# Fitting a nanobody to a helical Hpt domain

How can a binder cover greasy helical side chains while accommodating the charged ones among them? That is the problem at this site on an Hpt domain-containing protein from Tepidicaulis, where leucines and valines lie beside acids and a lysine. All structures and effects on binding here are judgments from a structure prediction model, not measurements.

Target: MSEDNADEILARAHAAVAALKEGYRAQLVQDIETLRACLHALEGEQTDAEAPLQELFVTSHNVKGQAGTFGYDLITSISELLCEFLRAKPALSDDVVLIVRAHVDALSLLVDHDVEGNGGELGTEVVEKLKRLQEAA

Starting nanobody: QVQLQESGGGLVQAGGSLRLSCAASGSDISIFDMGWYRQAPGKLRELVAAILSSGKIDYADSVKGRFTISRDNAKNTVYLQMNSLKAEDTAVYYCNAILLSGRRLSFYWGQGTQVTVSS

A model of the two together, with the target as the first chain:
Amino acid sequence: MSEDNADEILARAHAAVAALKEGYRAQLVQDIETLRACLHALEGEQTDAEAPLQELFVTSHNVKGQAGTFGYDLITSISELLCEFLRAKPALSDDVVLIVRAHVDALSLLVDHDVEGNGGELGTEVVEKLKRLQEAA
Amino acid sequence: QVQLQESGGGLVQAGGSLRLSCAASGSDISIFDMGWYRQAPGKLRELVAAILSSGKIDYADSVKGRFTISRDNAKNTVYLQMNSLKAEDTAVYYCNAILLSGRRLSFYWGQGTQVTVSS
């Protein structure tokens, strides 16, 4: 009886944790869609890039602040790079749009494939490649 | 168009060995950073091994000494030799390729191959 009750409590705790992670994953998917929408606005004919650049900044900041809690360390690293690039308030240019695209495309693919962790040396190389793109601007 | 095709998965007893292959088409793999990921049911996809275009190799701690990644440029194929397999190695294994060309960073994934290790 008491061991059956303890097993039931443990099963409920595991289900609650899984639900929290699934809830965050849904938020992460939505954040990536927001980043994509902002990127598309920058790539189109625009008369005001300030709003999409600001929303890119806010959204990447949110991903940076939350994703690592759920084991998305590489996603966190890439969103931090994007967030810091945008914090400098770069003037809109073709180079800035290409840099934002590279980061958003990388985040999209990692989320779409449920990639966790920092990726080891492969993840380090992705981060280094993105840094080089930023520096080439 | 780059495409990756994994093969070599299957059912094996603990302590056994398997060799996975990732055949690439559409481009020469020597310019890519290549990796093997795995995903167990209900878990996120995790890096297992990588071989960078520079030749640098990396392994997850859980597989060091048991798994070996290699590349055969003539066959345009990356391999994962898996020895001393354990039940916790059970997963779908995915081949991944990464390329930065100009200002475009591209990721390619295969469809996956199932590895099941029985106790």
């Amino acid at each position: 009886m008491s061991e059956d009750n303890a097993d039931e409590i443990l099963a409920r705790a595991h289900a609650a944790v899984a639900a929290l992670k699934e809830g965050y994953r849904a938020q992460l998917v939505q954040d990536i869609e927001t980043l994509r929408a902002c990127l598309h606005a920058l790539e189109g004919e625009q008369t005001d890039a300030e709003a999409p650049l600001q929303e890119l900044f806010v959204t990447s900041h949110n991903v940076k602040g939350q994703a690592g809690t759920f084991g998305y360390d590489l996603i966190t690293s890439i969103s931090e790079l994007l967030c810091e690039f945008l914090r400098a308030k770069p003037a809109l240019s073709d180079d800035v749009v290409l840099i934002v695209r590279a980061h958003v495309d990388a985040l999209s693919l990692l989320v779409d494939h449920d990639v966790e962790g920092n990726g080891g040396e492969l993840g380090t190389e992705v981060v280094e490649k993105l840094k080089r793109l930023q520096e080439a601007a | 168009q780059v495409q990756l095709q994994e093969s070599g998965g299957g059912l094996v007893q603990a302590g056994g060995s398997l060799r996975l292959s990732c055949a690439a088409s559409g481009s020469d793999i020597s310019i890519f950073d290549m990796g093997w990921y795995r995903q167990a049911p209900g878990k996120l996809r995790e890096l297992v091994a990588a071989i960078l275009s520079s030749g640098k190799i990396d392994y997850a701690d859980s597989v060091k000494g048991r798994f070996t990644i290699s590349r055969d440029n003539a066959k345009n194929t990356v391999y994962l030799q898996m020895n001393s397999l354990k039940a916790e190695d059970t997963a779908v294994y995915y081949c991944n390729a990464i390329l930065l060309s100009g200002r475009r960073l591209s990721f390619y994934w295969g469809q996956g191959t199932q590895v099941t290790v029985s106790s």

Numbering runs sequentially along each chain, not by an antibody scheme. Mutated residues are always the binder's, and the partners they touch are the target's. Each round is compared with the working design, the best so far.

## Round 1: L52F and L100A

What if L52, in CDR2 against target L122, gains a ring while L100, in CDR3 against K129 and L133, shrinks? The pair is predicted to be very harmful. The model cannot place the binder reliably, so no contacts explain why.

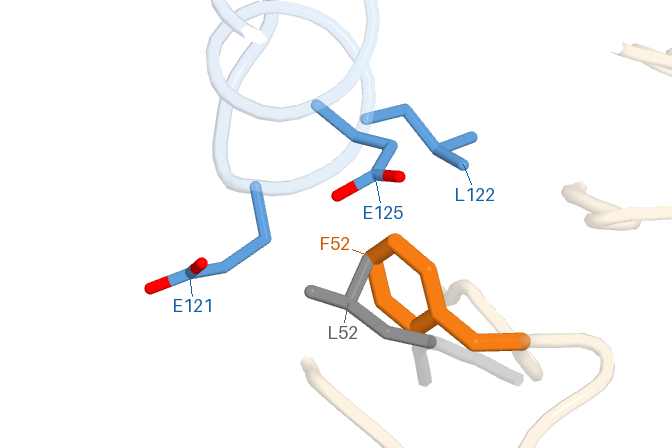
L52F near target E121, L122 and E125, with the old side chain gray, the new one orange and target residues blue. Dashes in these pictures mark polar contacts in a single prediction; the text goes by what most predictions agree on, which may be fewer bonds.

## Round 2: L52M, R103H and F107I

R103 forms a salt bridge with target D95, F107 covers A106, L109 and V126, and L52 meets L122. How does replacing all three fare? Binding is less likely, by the model. M52 adds E121 and E125, but H103 loses the bridge and I107 loses V126. Thinner coverage of that hydrophobic patch may contribute.

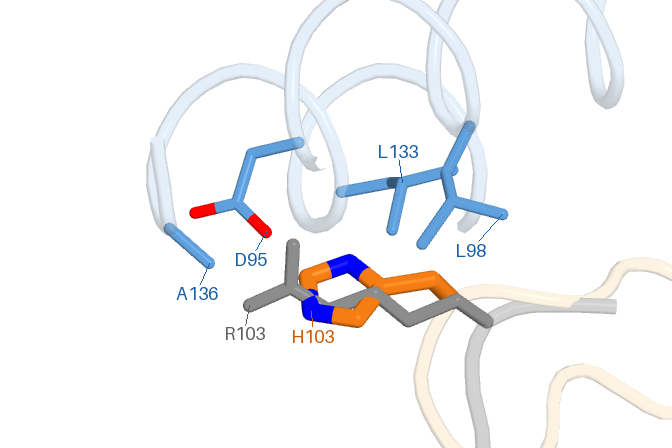
R103H near target D95, L98, L133 and A136.

## Round 3: L52I and G102R

What comes of rebranching L52, beside target L122, and charging G102, which grazes L133? The change is predicted to be harmless, with no real gain. I52 also reaches E121 and E125, while R102 finds no lasting partner. The working design stays.

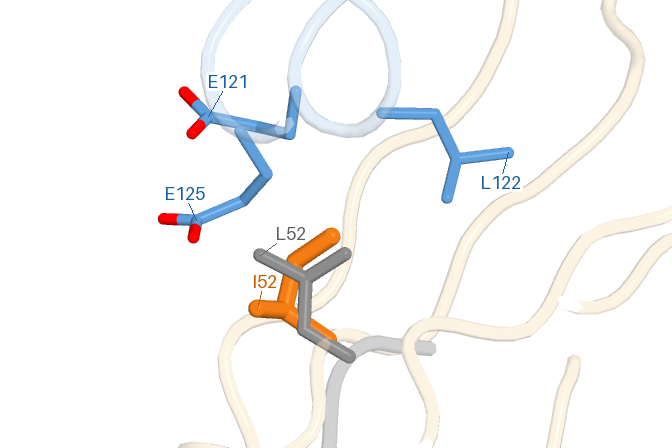
L52I near target E121, L122 and E125.

## Round 4: A50R and R104M

Can A50, against target L122, take arginine while R104, near the like charge of target R101, turns neutral? The model rates this much less likely to bind and finds no trustworthy arrangement. A long, charged side chain may not fit where alanine meets leucine.

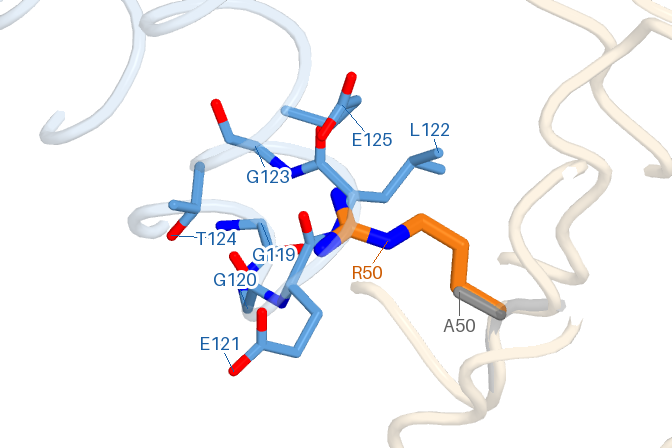
A50R, laid onto the earlier design's pose, near target residues G119 through E125.

## Round 5: L100M and F107S

L100 touches target K129 and L133, and F107 lies on A106, L109 and V126. What do methionine and serine do there? They are predicted to be very harmful, leaving the docking uncertain. Small, polar serine probably leaves the hydrophobic patch uncovered.

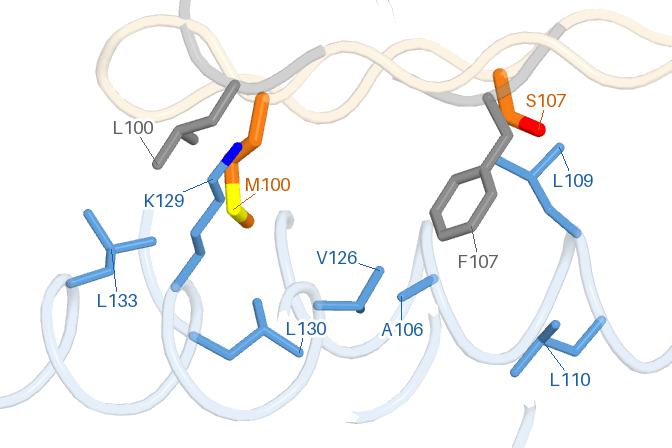
F107S and L100M near target A106, L109, L110, V126, K129, L130 and L133.

## Round 6: D33Q, I98M and F107W

D33 in CDR1 pairs with target K129, I98 touches L122 and V126, and F107 covers its patch. What follows from changing all three? The set is predicted to be harmful. Q33 gives up the salt bridge, M98 loses L122, and W107 gains L110 but leaves A106 and V126. These losses may add up.

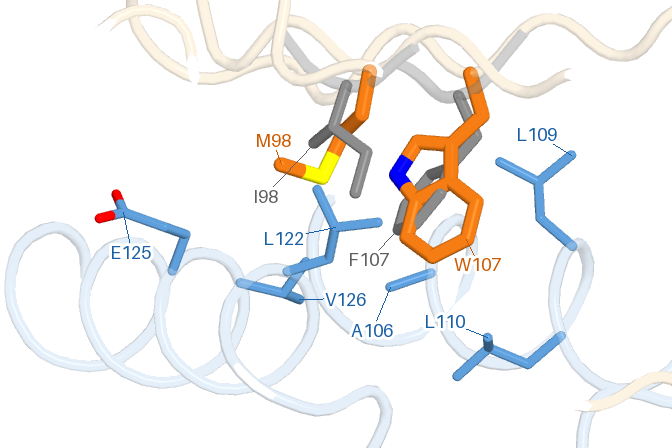
F107W and I98M near target A106, L109, L110, L122, E125 and V126.

## Round 7: D58E and L100M

What about lengthening D58, hydrogen-bonded to the backbone of target E121, and swapping L100, beside K129 and L133? This variant is less likely to bind, by the model. E58 keeps the bond and adds G120, M100 loses L133, and binder A50 leaves L122. The longer acid may unsettle this edge.

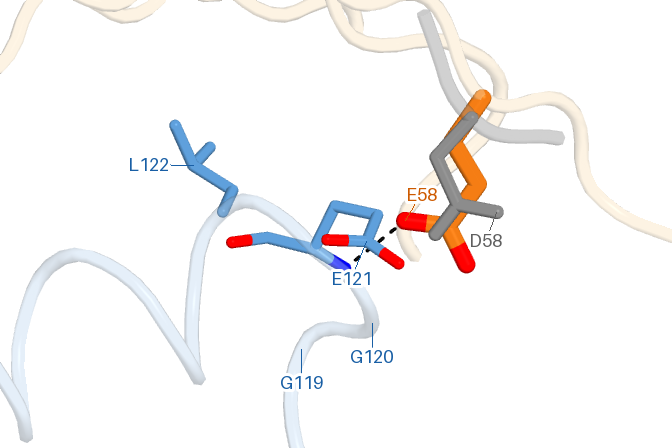
D58E near target G119, G120, E121 and L122.

## Round 8: L52Q, G102A and L105K

L52 meets target L122, G102 skims L133, and L105 rests against K129 and L130. How do their replacements fare? The model predicts great harm and offers no dependable complex. Two leucines turn polar, and K105 would face a lysine, so lost hydrophobic contact and repulsion are plausible causes.

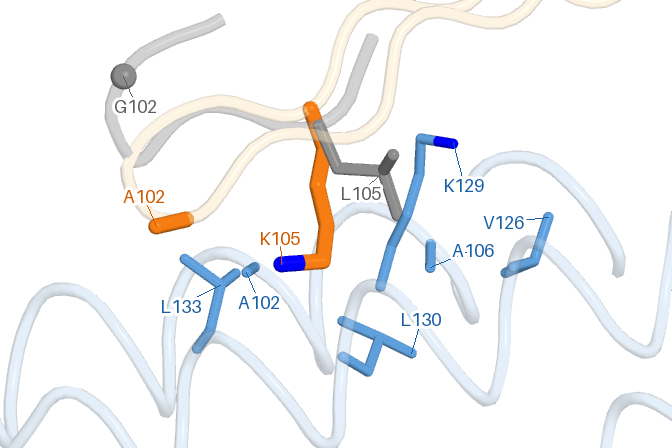
L105K and G102A, laid onto the earlier design's pose, near target A102, A106, V126, K129, L130 and L133.

## Round 9: L52F and F107W

What if L52, on target L122, and F107, on A106, L109 and V126, both grow? The pair is predicted to be helpful and enters the working design. F52 spans E121, L122 and E125, while W107 keeps the whole patch and adds L110. Binder Y37 gains a hydrogen bond to G119's backbone, though D58 loses its own to E121. Broader nonpolar coverage probably helps. Both mutations appeared in losing variants, so their company matters.

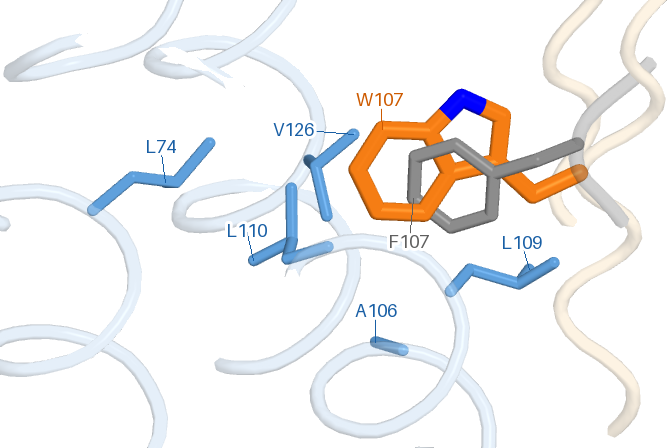
F107W near target L74, A106, L109, L110 and V126.

## Round 10: D33W, I98G and R103F

D33 and R103 form salt bridges with target K129 and D95, and I98 touches L122, V126 and K129. Can two rings and a glycine stand in? By the model, binding becomes far less likely, with no credible placement. Glycine may leave a cavity, and both bridges go too.

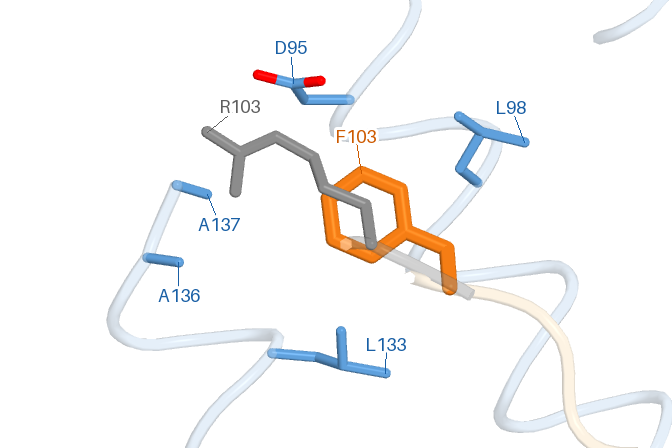
R103F near target D95, L98, L133, A136 and A137.

## Round 11: G35L and D58N

What happens when G35, just brushing target L122, grows and D58, beside the acidic E121, loses its charge? The result is predicted to be very harmful, and the binder's position is unresolved. Leucine may crowd the space that glycine leaves open.

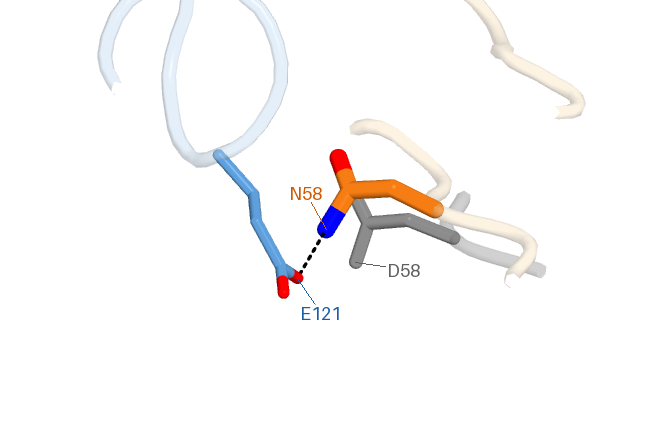
D58N beside target E121.

## Round 12: G35F and R103N

How about a ring at G35, near target L122, with asparagine replacing R103, which bonds to D95 and A136's backbone? The variant is far less likely to bind, by the model, and again lacks a reliable fit. Both enlargements of G35 suggest crowding, though neither is tested alone.

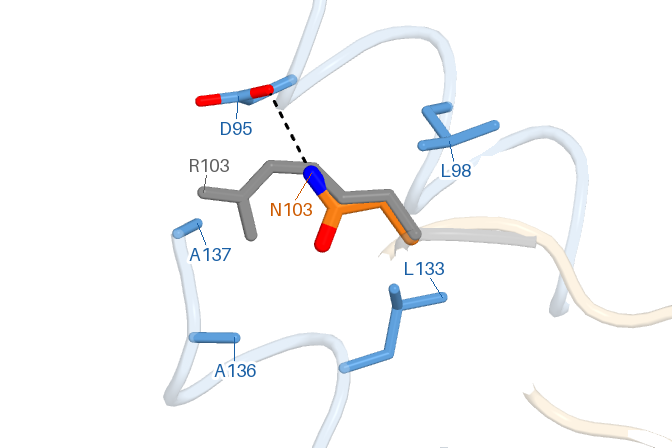
R103N near target D95, L98, L133, A136 and A137.

## Round 13: I98F and G102R

Is there room to enlarge I98, against target L122, V126 and K129, and G102, at the fringe of L133? Doing so is predicted to be harmless but no better, so neither mutation is kept. F98 retains only V126, and R102 still grazes L133. New contacts from binder L100 to L130 and L133 may compensate.

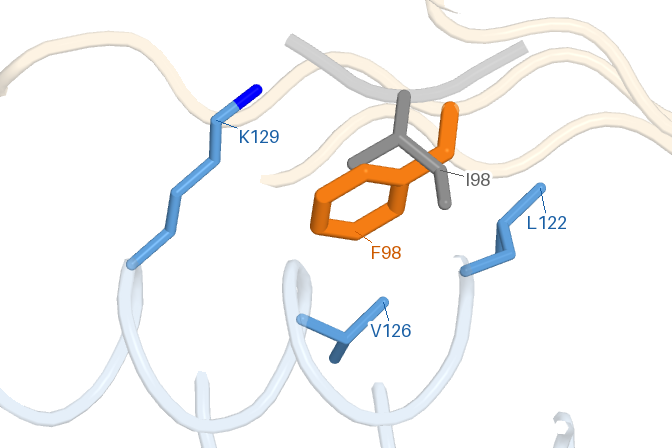
I98F near target L122, V126 and K129.

## Round 14: L100A and R103L

L100 now touches only target K129, while R103 bonds to D95 and A136 and lies against L98 and L133. What does shortening both do? It makes binding more likely, by the model, and both are carried forward. A100 still meets K129. L103 forfeits the polar bonds but adds I99, suggesting that hydrophobic contact can substitute for this salt bridge.

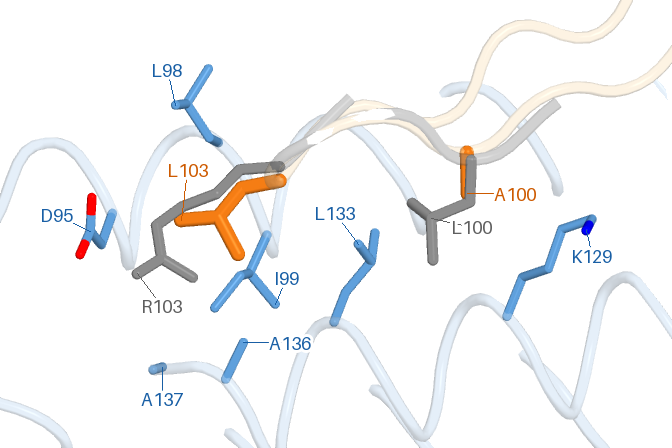
R103L and L100A near target D95, L98, I99, K129, L133, A136 and A137.

## Round 15: D58E and W107M

What if D58, beside target E121, lengthens while W107, over A106, L109, L110 and V126, loses its rings? The predicted harm is large. E58 gains backbone hydrogen bonds, but M107 abandons A106 and V126, and binder Y37 loses G119. Methionine is probably too slender for this patch.

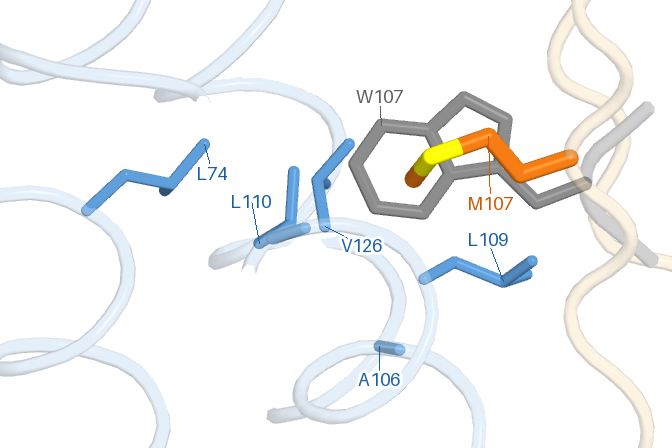
W107M near target L74, A106, L109, L110 and V126.

## Round 16: D33G, L103F and L105F

D33 and L105 contact target K129, and L103 touches D95, L98, I99 and L133. How do a glycine and two rings compare? They are predicted to be very harmful, and no convincing complex emerges. The lost salt bridge or crowding in CDR3 could be responsible.

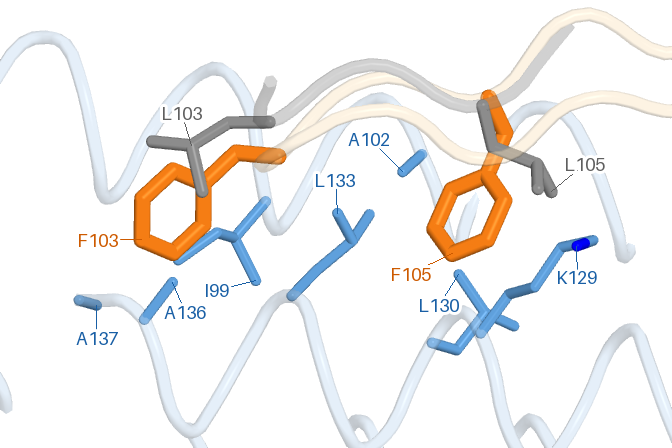
L103F and L105F, laid onto the earlier design's pose, near target I99, A102, K129, L130, L133, A136 and A137.

## Round 17: D33Y and F52Y

Can tyrosine replace both D33, paired with target K129, and F52, across E121, L122 and E125? The model finds binding much less likely and cannot settle the orientation. Every variant lacking D33 has fared worse, hinting that its salt bridge matters, though other mutations always accompany the loss.

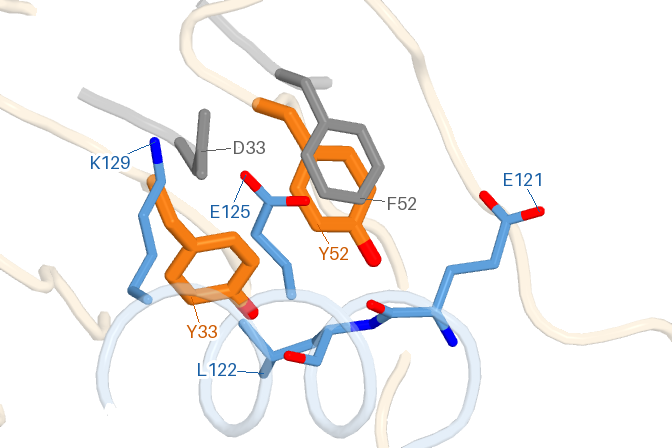
F52Y and D33Y near target E121, L122, E125 and K129.

## Round 18: D58N, N96T and G102Y

D58 sits beside target E121, while N96 and G102 only skim L122 and L133. What does changing these three bring? The trio is predicted to be helpful and joins the working design. N58 still touches E121, T96 and Y102 make only glancing contacts, and binder Q39 gains a hydrogen bond to D114. Relief of acid-to-acid repulsion is plausible, but no mutation can be credited alone.

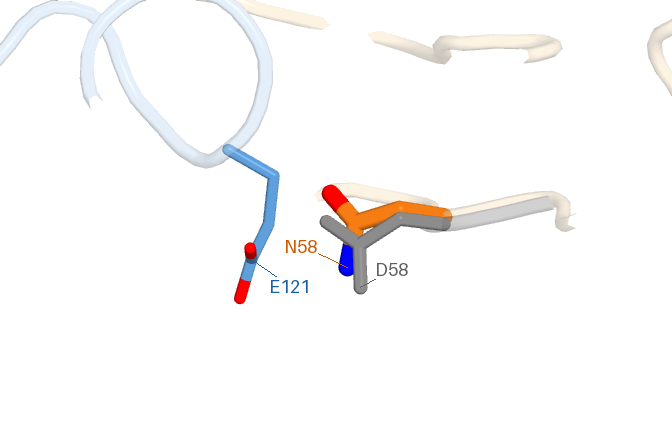
D58N beside target E121.

## Which design comes out best?

The round 18 design carries L52F, D58N, N96T, L100A, G102Y, R103L and F107W. Its interface is confidently modelled, and it is predicted to be far more likely to bind than the starting nanobody.

Final sequence: QVQLQESGGGLVQAGGSLRLSCAASGSDISIFDMGWYRQAPGKLRELVAAIFSSGKINYADSVKGRFTISRDNAKNTVYLQMNSLKAEDTAVYYCTAILASYLRLSWYWGQGTQVTVSS

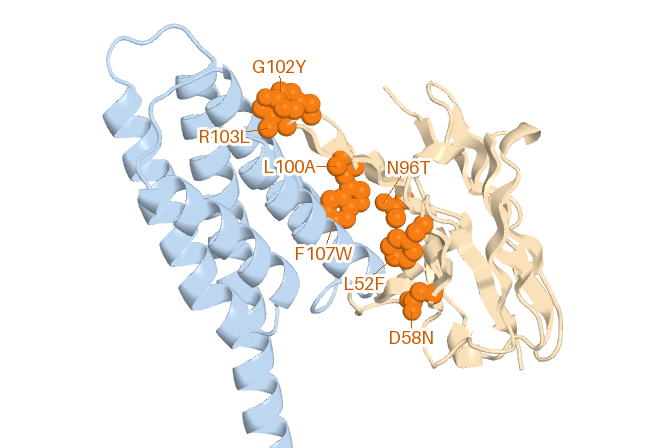
The final complex, with the target pale blue, the binder pale orange and side chains that differ from the start as orange spheres.

## What does this target want from a binder?

The predictions favor hydrophobic coverage: a large aromatic at binder position 107 over target A106, L109, L110 and V126, and binder L47, A50, F52 and I98 around target L122. Leucines at binder positions 103 and 105 extend that coverage to target L98, I99 and L130, while alanine suffices at 100.

Among polar contacts, they favor keeping binder D33 opposite target K129 and a neutral amide at 58 beside E121. The framework contributes too, with binder Y37, Q39 and R45 hydrogen-bonding along the target's H113 to G119 stretch.

The predictions disfavor bulk at binder positions 35 and 50, smaller side chains at 107, glycine at 98, glutamate at 58 and lysine at 105. Since every round combines mutations, each preference remains an inference.